# Nanobody substitutions against a RelE/StbE family toxin

The target is a bacterial addiction module toxin of the RelE/StbE family.

Target sequence: MEVAFSKSFKKEFSKRIKSTPSEKEFWTKLEIFIADPFHQLLKTHKLSGKLKGLWSFSVEYDVRVIFYITKDKPKKAVFVDIGTHHEVY

Starting nanobody, numbered sequentially along the chain: QVQLVESGGGLVQAGGSLRLSCAASGYTSSILLTGWFRQAPGKEREGVAAMGPRTDYTLYADSVKGRFTISRDKGKNTVYLQMDSLKPEDTATYYCAAIRLSGVFHLKTHWGQGTQVTVSS

Structure prediction before any mutation:
Amino acid sequence: MEVAFSKSFKKEFSKRIKSTPSEKEFWTKLEIFIADPFHQLLKTHKLSGKLKGLWSFSVEYDVRVIFYITKDKPKKAVFVDIGTHHEVY
Amino acid sequence: QVQLVESGGGLVQAGGSLRLSCAASGYTSSILLTGWFRQAPGKEREGVAAMGPRTDYTLYADSVKGRFTISRDKGKNTVYLQMDSLKPEDTATYYCAAIRLSGVFHLKTHWGQGTQVTVSS
Repeated sequence: MEVAFSKSFKKEFSKRIKSTPSEKEFWTKLEIFIADPFHQLLKTHKLSGKLKGLWSFSVEYDVRVIFYITKDKPKKAVFVDIGTHHEVY
Repeated sequence: QVQLVESGGGLVQAGGSLRLSCAASGYTSSILLTGWFRQAPGKEREGVAAMGPRTDYTLYADSVKGRFTISRDKGKNTVYLQMDSLKPEDTATYYCAAIRLSGVFHLKTHWGQGTQVTVSS
């Protein structure tokens, strides 16, 4: 899966994740996501309500990445947010 | 800034075995995923197997499951593809590829030159 990072994702990563224990876990889960975005460990799922059309995968307990998948060929996953449940929902 | 060198290809009879190697050099600490692809003449390039440096997760194409094994040398930047029970349909050019992080949130794919595998019936 090709991955792109939005400006908003980079901003929130720097604010919430950079230089925390979650940063290491993010890079580990990114490795899995690039290989298999629907790997069981990621708990990837579609979102509903105001976030309809977006997806979520788990970095660790309570920390998630929010992304969408483009209609391009090849498809890309565009990461748009990262943080705890309360931060991203 | 990452260079990949494949080796281990050749001619083998059906049912035989080969071991491919992919030695990575340069900024190898930035590699997120290393994998093997193959392309037969007149066919599209297809993924064969992949693994990463941080996890034990491995991914295989259905056509090679149970016959091919991807592994890595923990002390070196080398990834292997063990190919057993080879079939004529496995005949292709095999490419090593690595996805790396080249700066802040920039992913780049590097390709090796390819190594030929020919399986005779």

All structures and binding effects here are computed rather than measured, so however plausible, they remain predictions.

## Trial 1: L32I and T55A

L32I in CDR1 and T55A in CDR2 are together predicted to impair binding. Neither the variant nor the starting nanobody has a reliable placement on the toxin, so contacts cannot explain why. The starting design remains the parent.

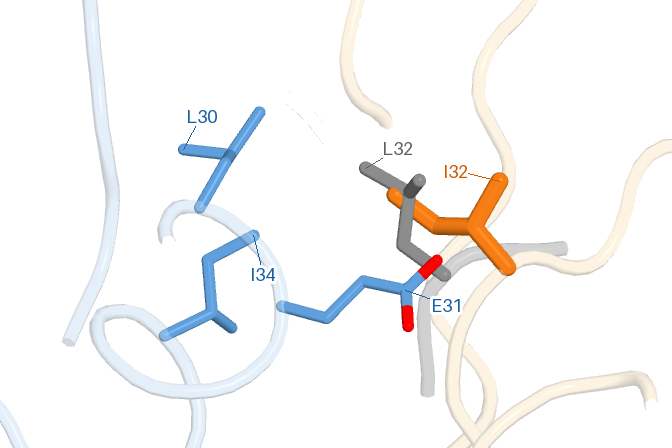
L32I near target Leu30, Glu31 and Ile34, with the old side chain gray, the new one orange and target residues blue. In every panel, a dashed line is a polar contact in that particular model; the text follows the consensus of the predictions, so the two can differ.

## Trial 2: R54Q, T55K and L101F

Combining R54Q and T55K in CDR2 with L101F in CDR3 is expected to reduce affinity. A positive charge shifts along CDR2 and CDR3 gains an aromatic ring, but their partners, if any, are uncertain. The parent stays.

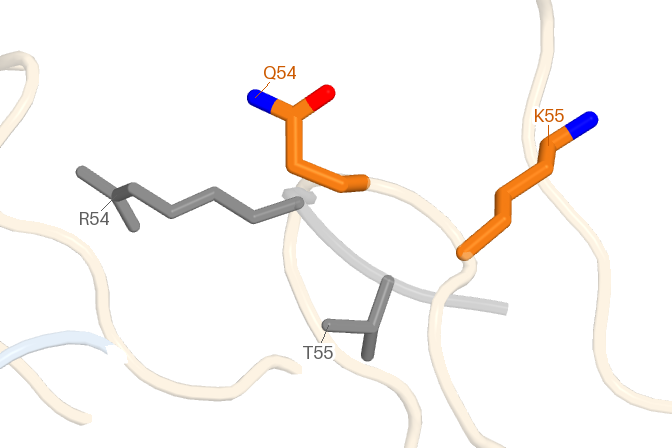
R54Q and T55K, with the old binder laid onto the new pose and no target residue close enough to draw.

## Trial 3: L33Y, I99L and L107S

L33Y in CDR1, with I99L and L107S in CDR3, is predicted to be deleterious. Two leucines give way to more polar side chains, though there is still no dependable binding geometry to interpret. All three substitutions are dropped.

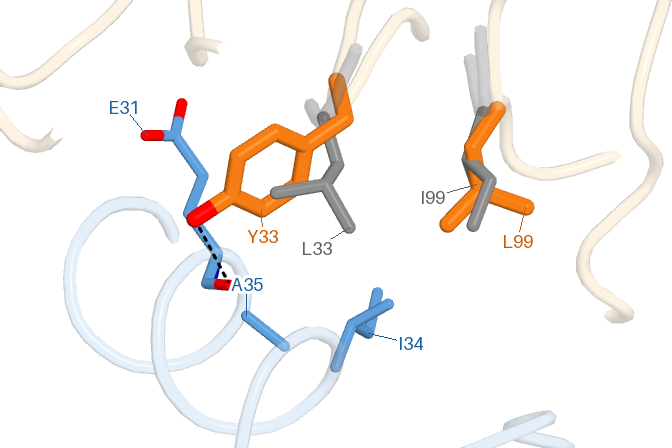
L33Y and I99L beside target Glu31, Ile34 and Ala35.

## Trial 4: L32I, L101Q and V104E

With L32I in CDR1 and L101Q and V104E in CDR3, the modelled interface improves. The nanobody now takes a defined position and becomes the parent.

Binder Glu104 forms a salt bridge with target Lys18 and rests against Trp27, despite the nearby negative charge of target Glu23. Binder Ile32 only grazes target Glu31, as binder Gln101 does target Trp27. The new charge pair plausibly helps orient CDR3, but no substitution is tested alone.

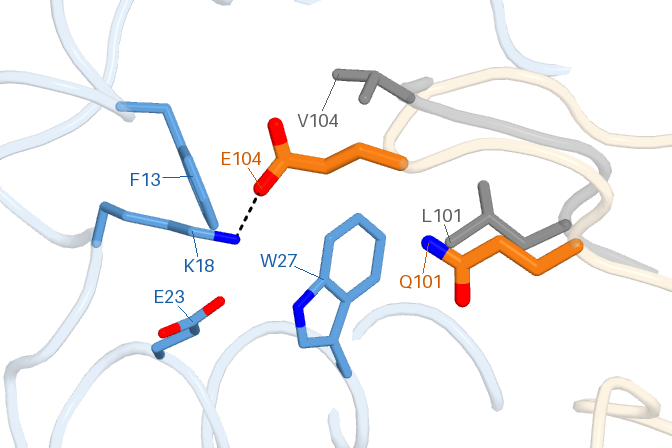
V104E and L101Q with target Phe13, Lys18, Glu23 and Trp27.

## Trial 5: R54T and L107K

R54T and L107K are predicted to diminish binding sharply. In the parent, binder Arg54 pairs with target Glu31 and binder Leu107 lies against target Phe5; the variant has no reliable placement. Threonine cannot keep the salt bridge, and lysine brings charge to a nonpolar contact, so either could contribute. Neither is kept.

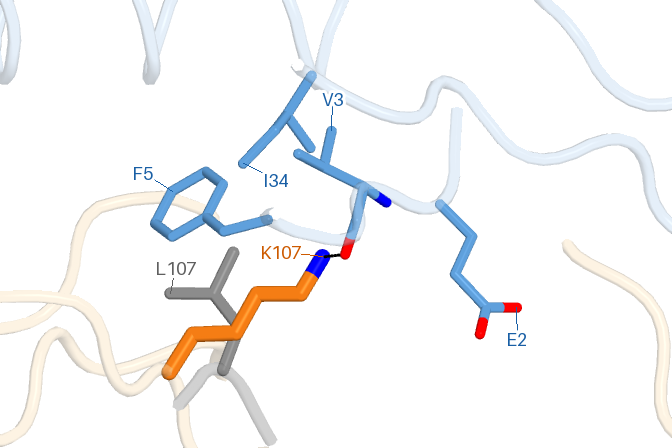
L107K among target Glu2, Val3, Phe5 and Ile34.

## Trial 6: L33F and L59I

The pair L33F and L59I is predicted to be neutral. Binder Phe33 keeps the leucine's contact with target Ile34 and adds Ala35. In CDR2, Ile59 retains target His39 and also reaches target Ile32 and Ala35. These hydrophobic replacements seem tolerated, but broader contact brings no clear gain, and the parent is unchanged.

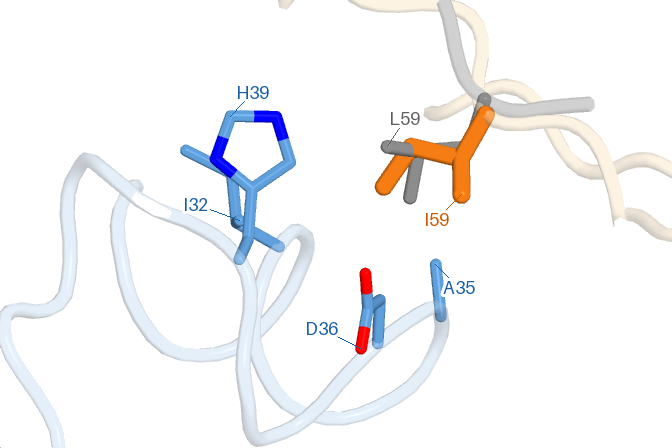
L59I with target Ile32, Ala35, Asp36 and His39.

## Trial 7: R54G and L107T

The modelled interface deteriorates severely with R54G and L107T, and the binding position becomes uncertain. Glycine removes the side chain that pairs with target Glu31 and may loosen CDR2, while threonine offers target Phe5 less nonpolar surface than leucine. The effects cannot be separated, and both substitutions are discarded.

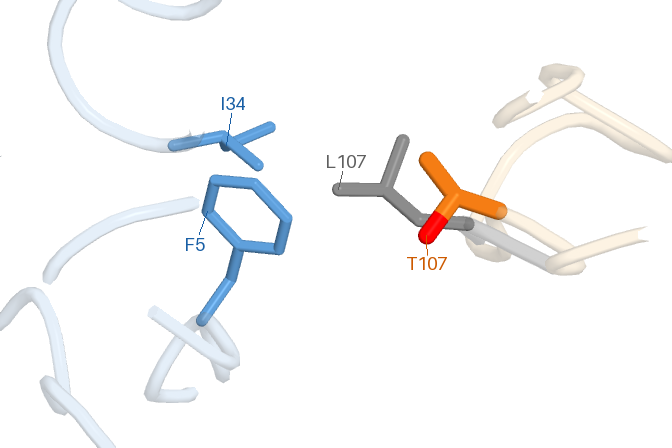
L107T near target Phe5 and Ile34, with the variant laid onto the parent's pose.

## Trial 8: L33P and R54N

L33P with R54N is expected to reduce affinity, so the parent stays. Its Leu33 contact with target Ile34 and its Arg54 salt bridge to target Glu31 give way to an unresolved arrangement. Proline may distort the CDR1 backbone, and asparagine lacks arginine's reach and charge.

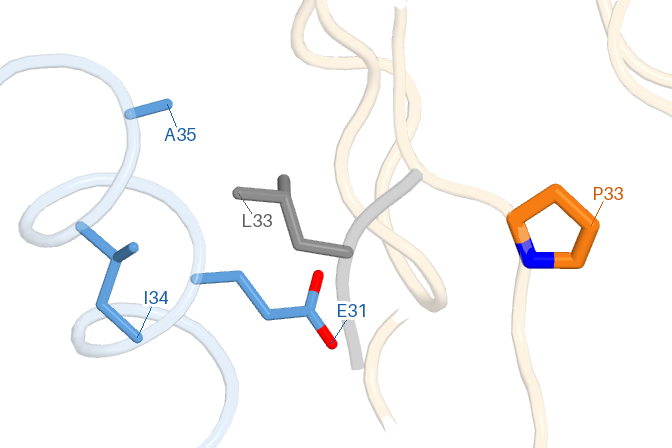
L33P near target Glu31, Ile34 and Ala35, with the variant laid onto the parent's pose.

## Trial 9: Q101S and F105A

Q101S and F105A are predicted to be strongly deleterious. The parent's Phe105 nestles among target Phe5, Phe9, Lys10, Phe13 and Trp27, whereas its Gln101 merely brushes Trp27. Alanine would leave that largely aromatic pocket unfilled, a likely reason the variant cannot be placed reliably, although Q101S may contribute. Neither carries forward.

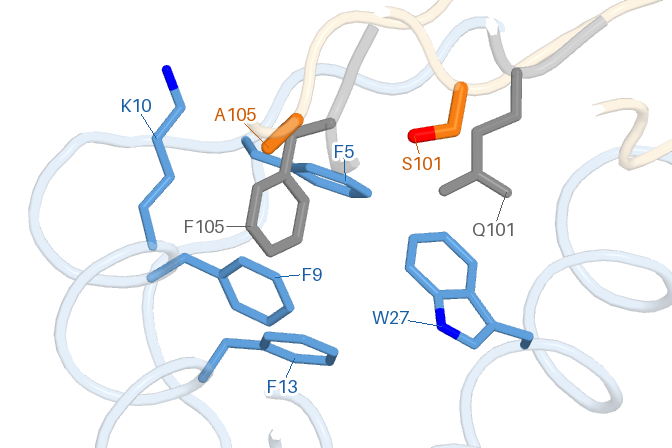
F105A and Q101S with target Phe5, Phe9, Lys10, Phe13 and Trp27.

## Trial 10: I32T and L107R

Together, I32T and L107R are predicted to impair binding. Binder position 32 stays in marginal contact with target Glu31. Binder Arg107 lies against target Trp27 and Leu30, where leucine met Phe5. Those contacts may be a poor exchange for leucine's nonpolar fit, and the parent is retained.

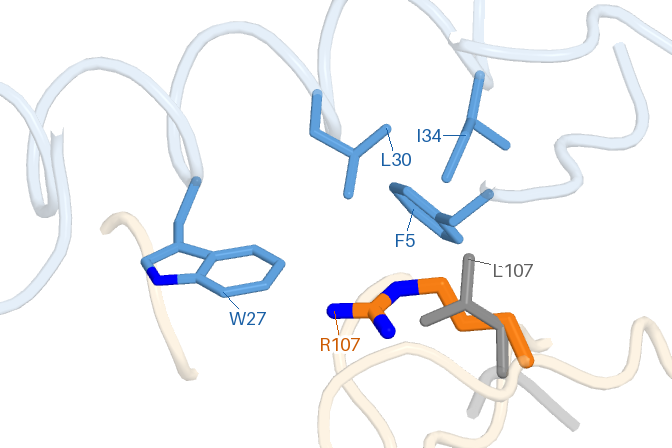
L107R with target Phe5, Trp27, Leu30 and Ile34.

## Trial 11: P53K, E104Y and F105E

P53K, E104Y and F105E are expected to reduce affinity greatly. Binder Pro53 has no consistent partner to lose, but E104Y removes the charge that pairs with target Lys18. F105E would put a carboxylate in the target's aromatic pocket, where shedding water is probably costly. The variant has no trustworthy placement and is dropped.

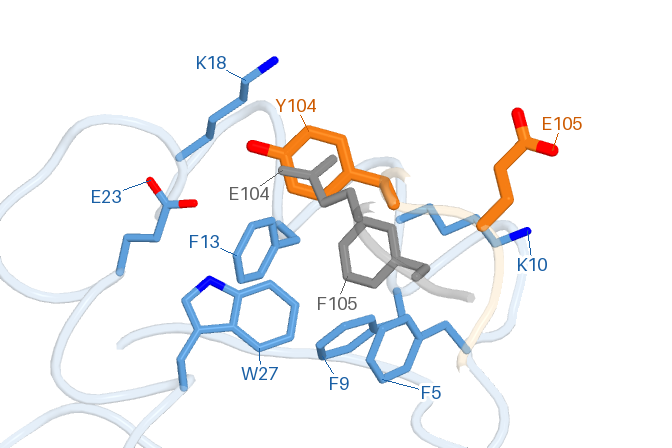
E104Y and F105E with target residues including Phe5, Phe9, Phe13, Lys18 and Trp27.

## Trial 12: T55Q, Y57F and F105Y

T55Q, Y57F and F105Y are predicted to impair binding severely. In the parent, Thr55 skims target Thr28 and Glu31, and Tyr57 skims target Ile32, while Phe105 occupies the aromatic pocket. The variant's position is uncertain. The pocket may not accept even an added hydroxyl, though the CDR2 substitutions could also be responsible. The parent stands.

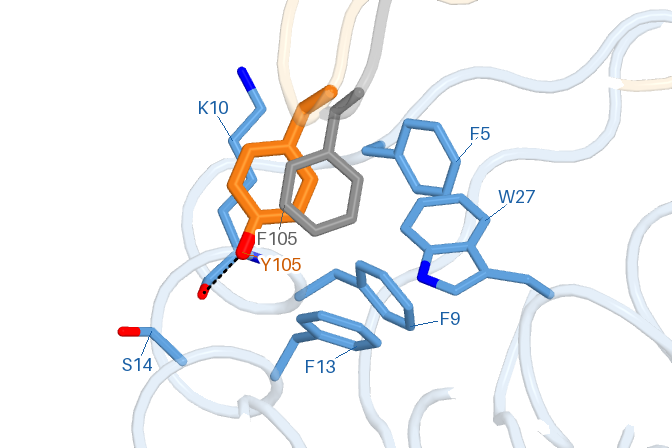
F105Y among target Phe5, Phe9, Lys10, Phe13, Ser14 and Trp27.

## Trial 13: L33M and E104K

With L33M and E104K, the modelled interface deteriorates. Binder Met33 keeps target Ile34 and adds Ala35. Binder Lys104 retains target Trp27, adds Phe13 and reverses the electrostatics, pairing with target Glu23 while sitting near the like charge of Lys18. Pairing with Lys18 may be the better option, but L33M confounds the comparison. Neither substitution is kept.

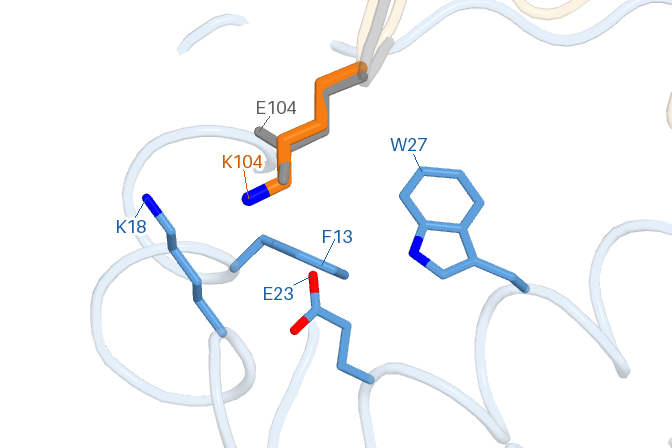
E104K with target Phe13, Lys18, Glu23 and Trp27.

## Trial 14: G52L and I99V

G52L in CDR2 and I99V in CDR3 are predicted to boost binding. Binder Gly52 hardly reaches target Glu31, whereas Leu52 packs against it. Binder Val99 preserves isoleucine's contact with target Ile34. Filling space beside the target helix is a plausible explanation, though the gain belongs to the pair. This variant becomes the parent.

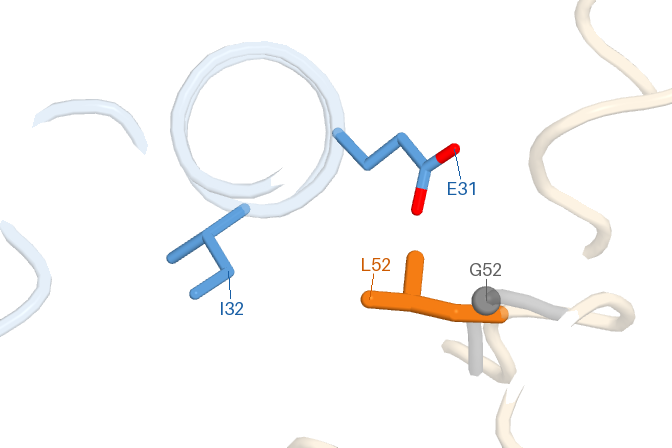
G52L beside target Glu31 and Ile32.

## Trial 15: P53S and T55A

P53S and T55A are expected to enhance affinity, and both carry forward. Neither Pro53 nor Thr55 contacts the target consistently in the parent. Now binder Ser53, Arg54 and Ala55 all form backbone hydrogen bonds with target Glu31. Binder Leu52 also gains contact with target Ile32, and binder Arg54 with target Trp27.

Replacing proline frees a backbone NH and may let the loop settle around the glutamate. T55A also appears in the unfavorable first trial, so its effect may depend on context.

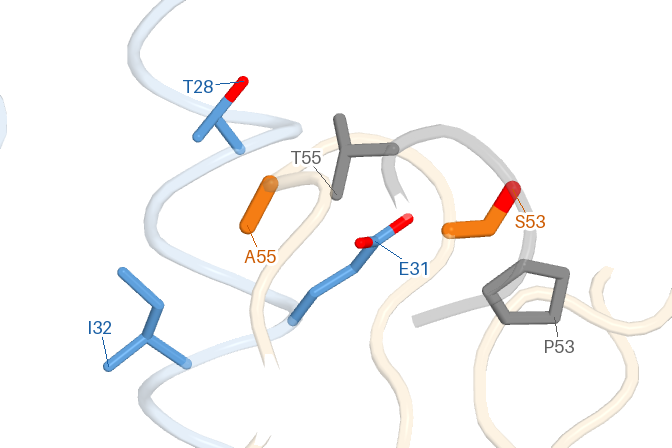
T55A and P53S near target Thr28, Glu31 and Ile32, with the old binder laid onto the new pose.

## Trial 16: T34I and Y57K

T34I in CDR1 and Y57K in CDR2 are predicted to be beneficial, and both are kept. Binder position 34 has no persistent target contact before or after. Binder position 57 trades a glancing contact with target His39 for one with Leu41. The salt bridge between binder Arg54 and target Glu31 disappears, suggesting it is dispensable in this background. These contacts do not explain the gain.

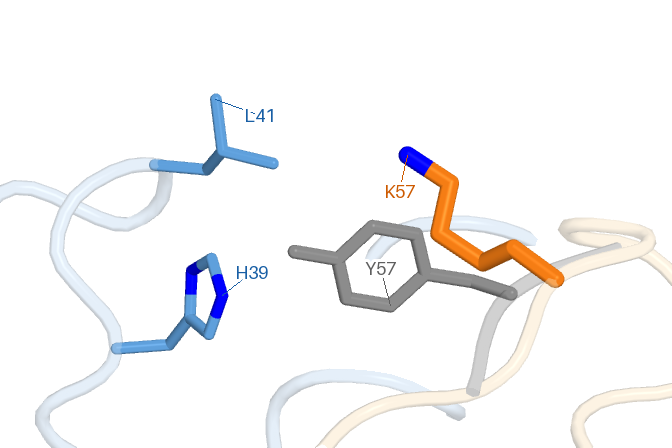
Y57K near target His39 and Leu41.

## The resulting design

The trial 16 variant is the best overall, with a confidently modelled interface and far better predicted binding than the start. It carries L32I, T34I, G52L, P53S, T55A, Y57K, I99V, L101Q and V104E.

Final sequence: QVQLVESGGGLVQAGGSLRLSCAASGYTSSIILIGWFRQAPGKEREGVAAMLSRADKTLYADSVKGRFTISRDKGKNTVYLQMDSLKPEDTATYYCAAVRQSGEFHLKTHWGQGTQVTVSS

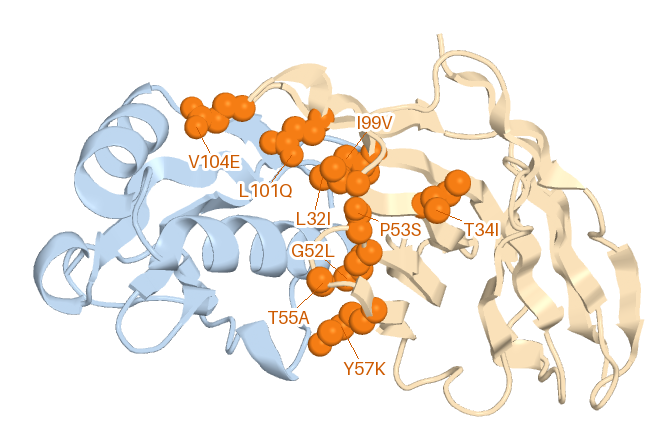
The final complex, with the target pale blue, the binder pale orange and side chains that differ from the start as orange spheres.

## What this target wants from a binder

Since substitutions come in groups, preferences at single positions are inferences. In CDR3, the predictions favor Phe105 in the target's aromatic pocket, Leu107 against target Phe5, and an acidic residue at 104 facing target Lys18.

Along the target helix, they favor a CDR2 whose residues 53 to 55 make backbone hydrogen bonds with Glu31. Nonpolar binder side chains flank it: Leu52 and Leu59 meet target Ile32, while Leu33 and Val99 cover target Ile34. The framework contributes too, with Glu44 forming a salt bridge to target Lys73 and Trp111 a hydrogen bond to target Glu2.

The predictions argue against small, charged or hydroxyl-bearing replacements at binder position 105, polar or charged residues at 107, and proline at 33 or 53. Every variant replacing binder Arg54 also fares worse, so arginine is the safer choice there even without its salt bridge.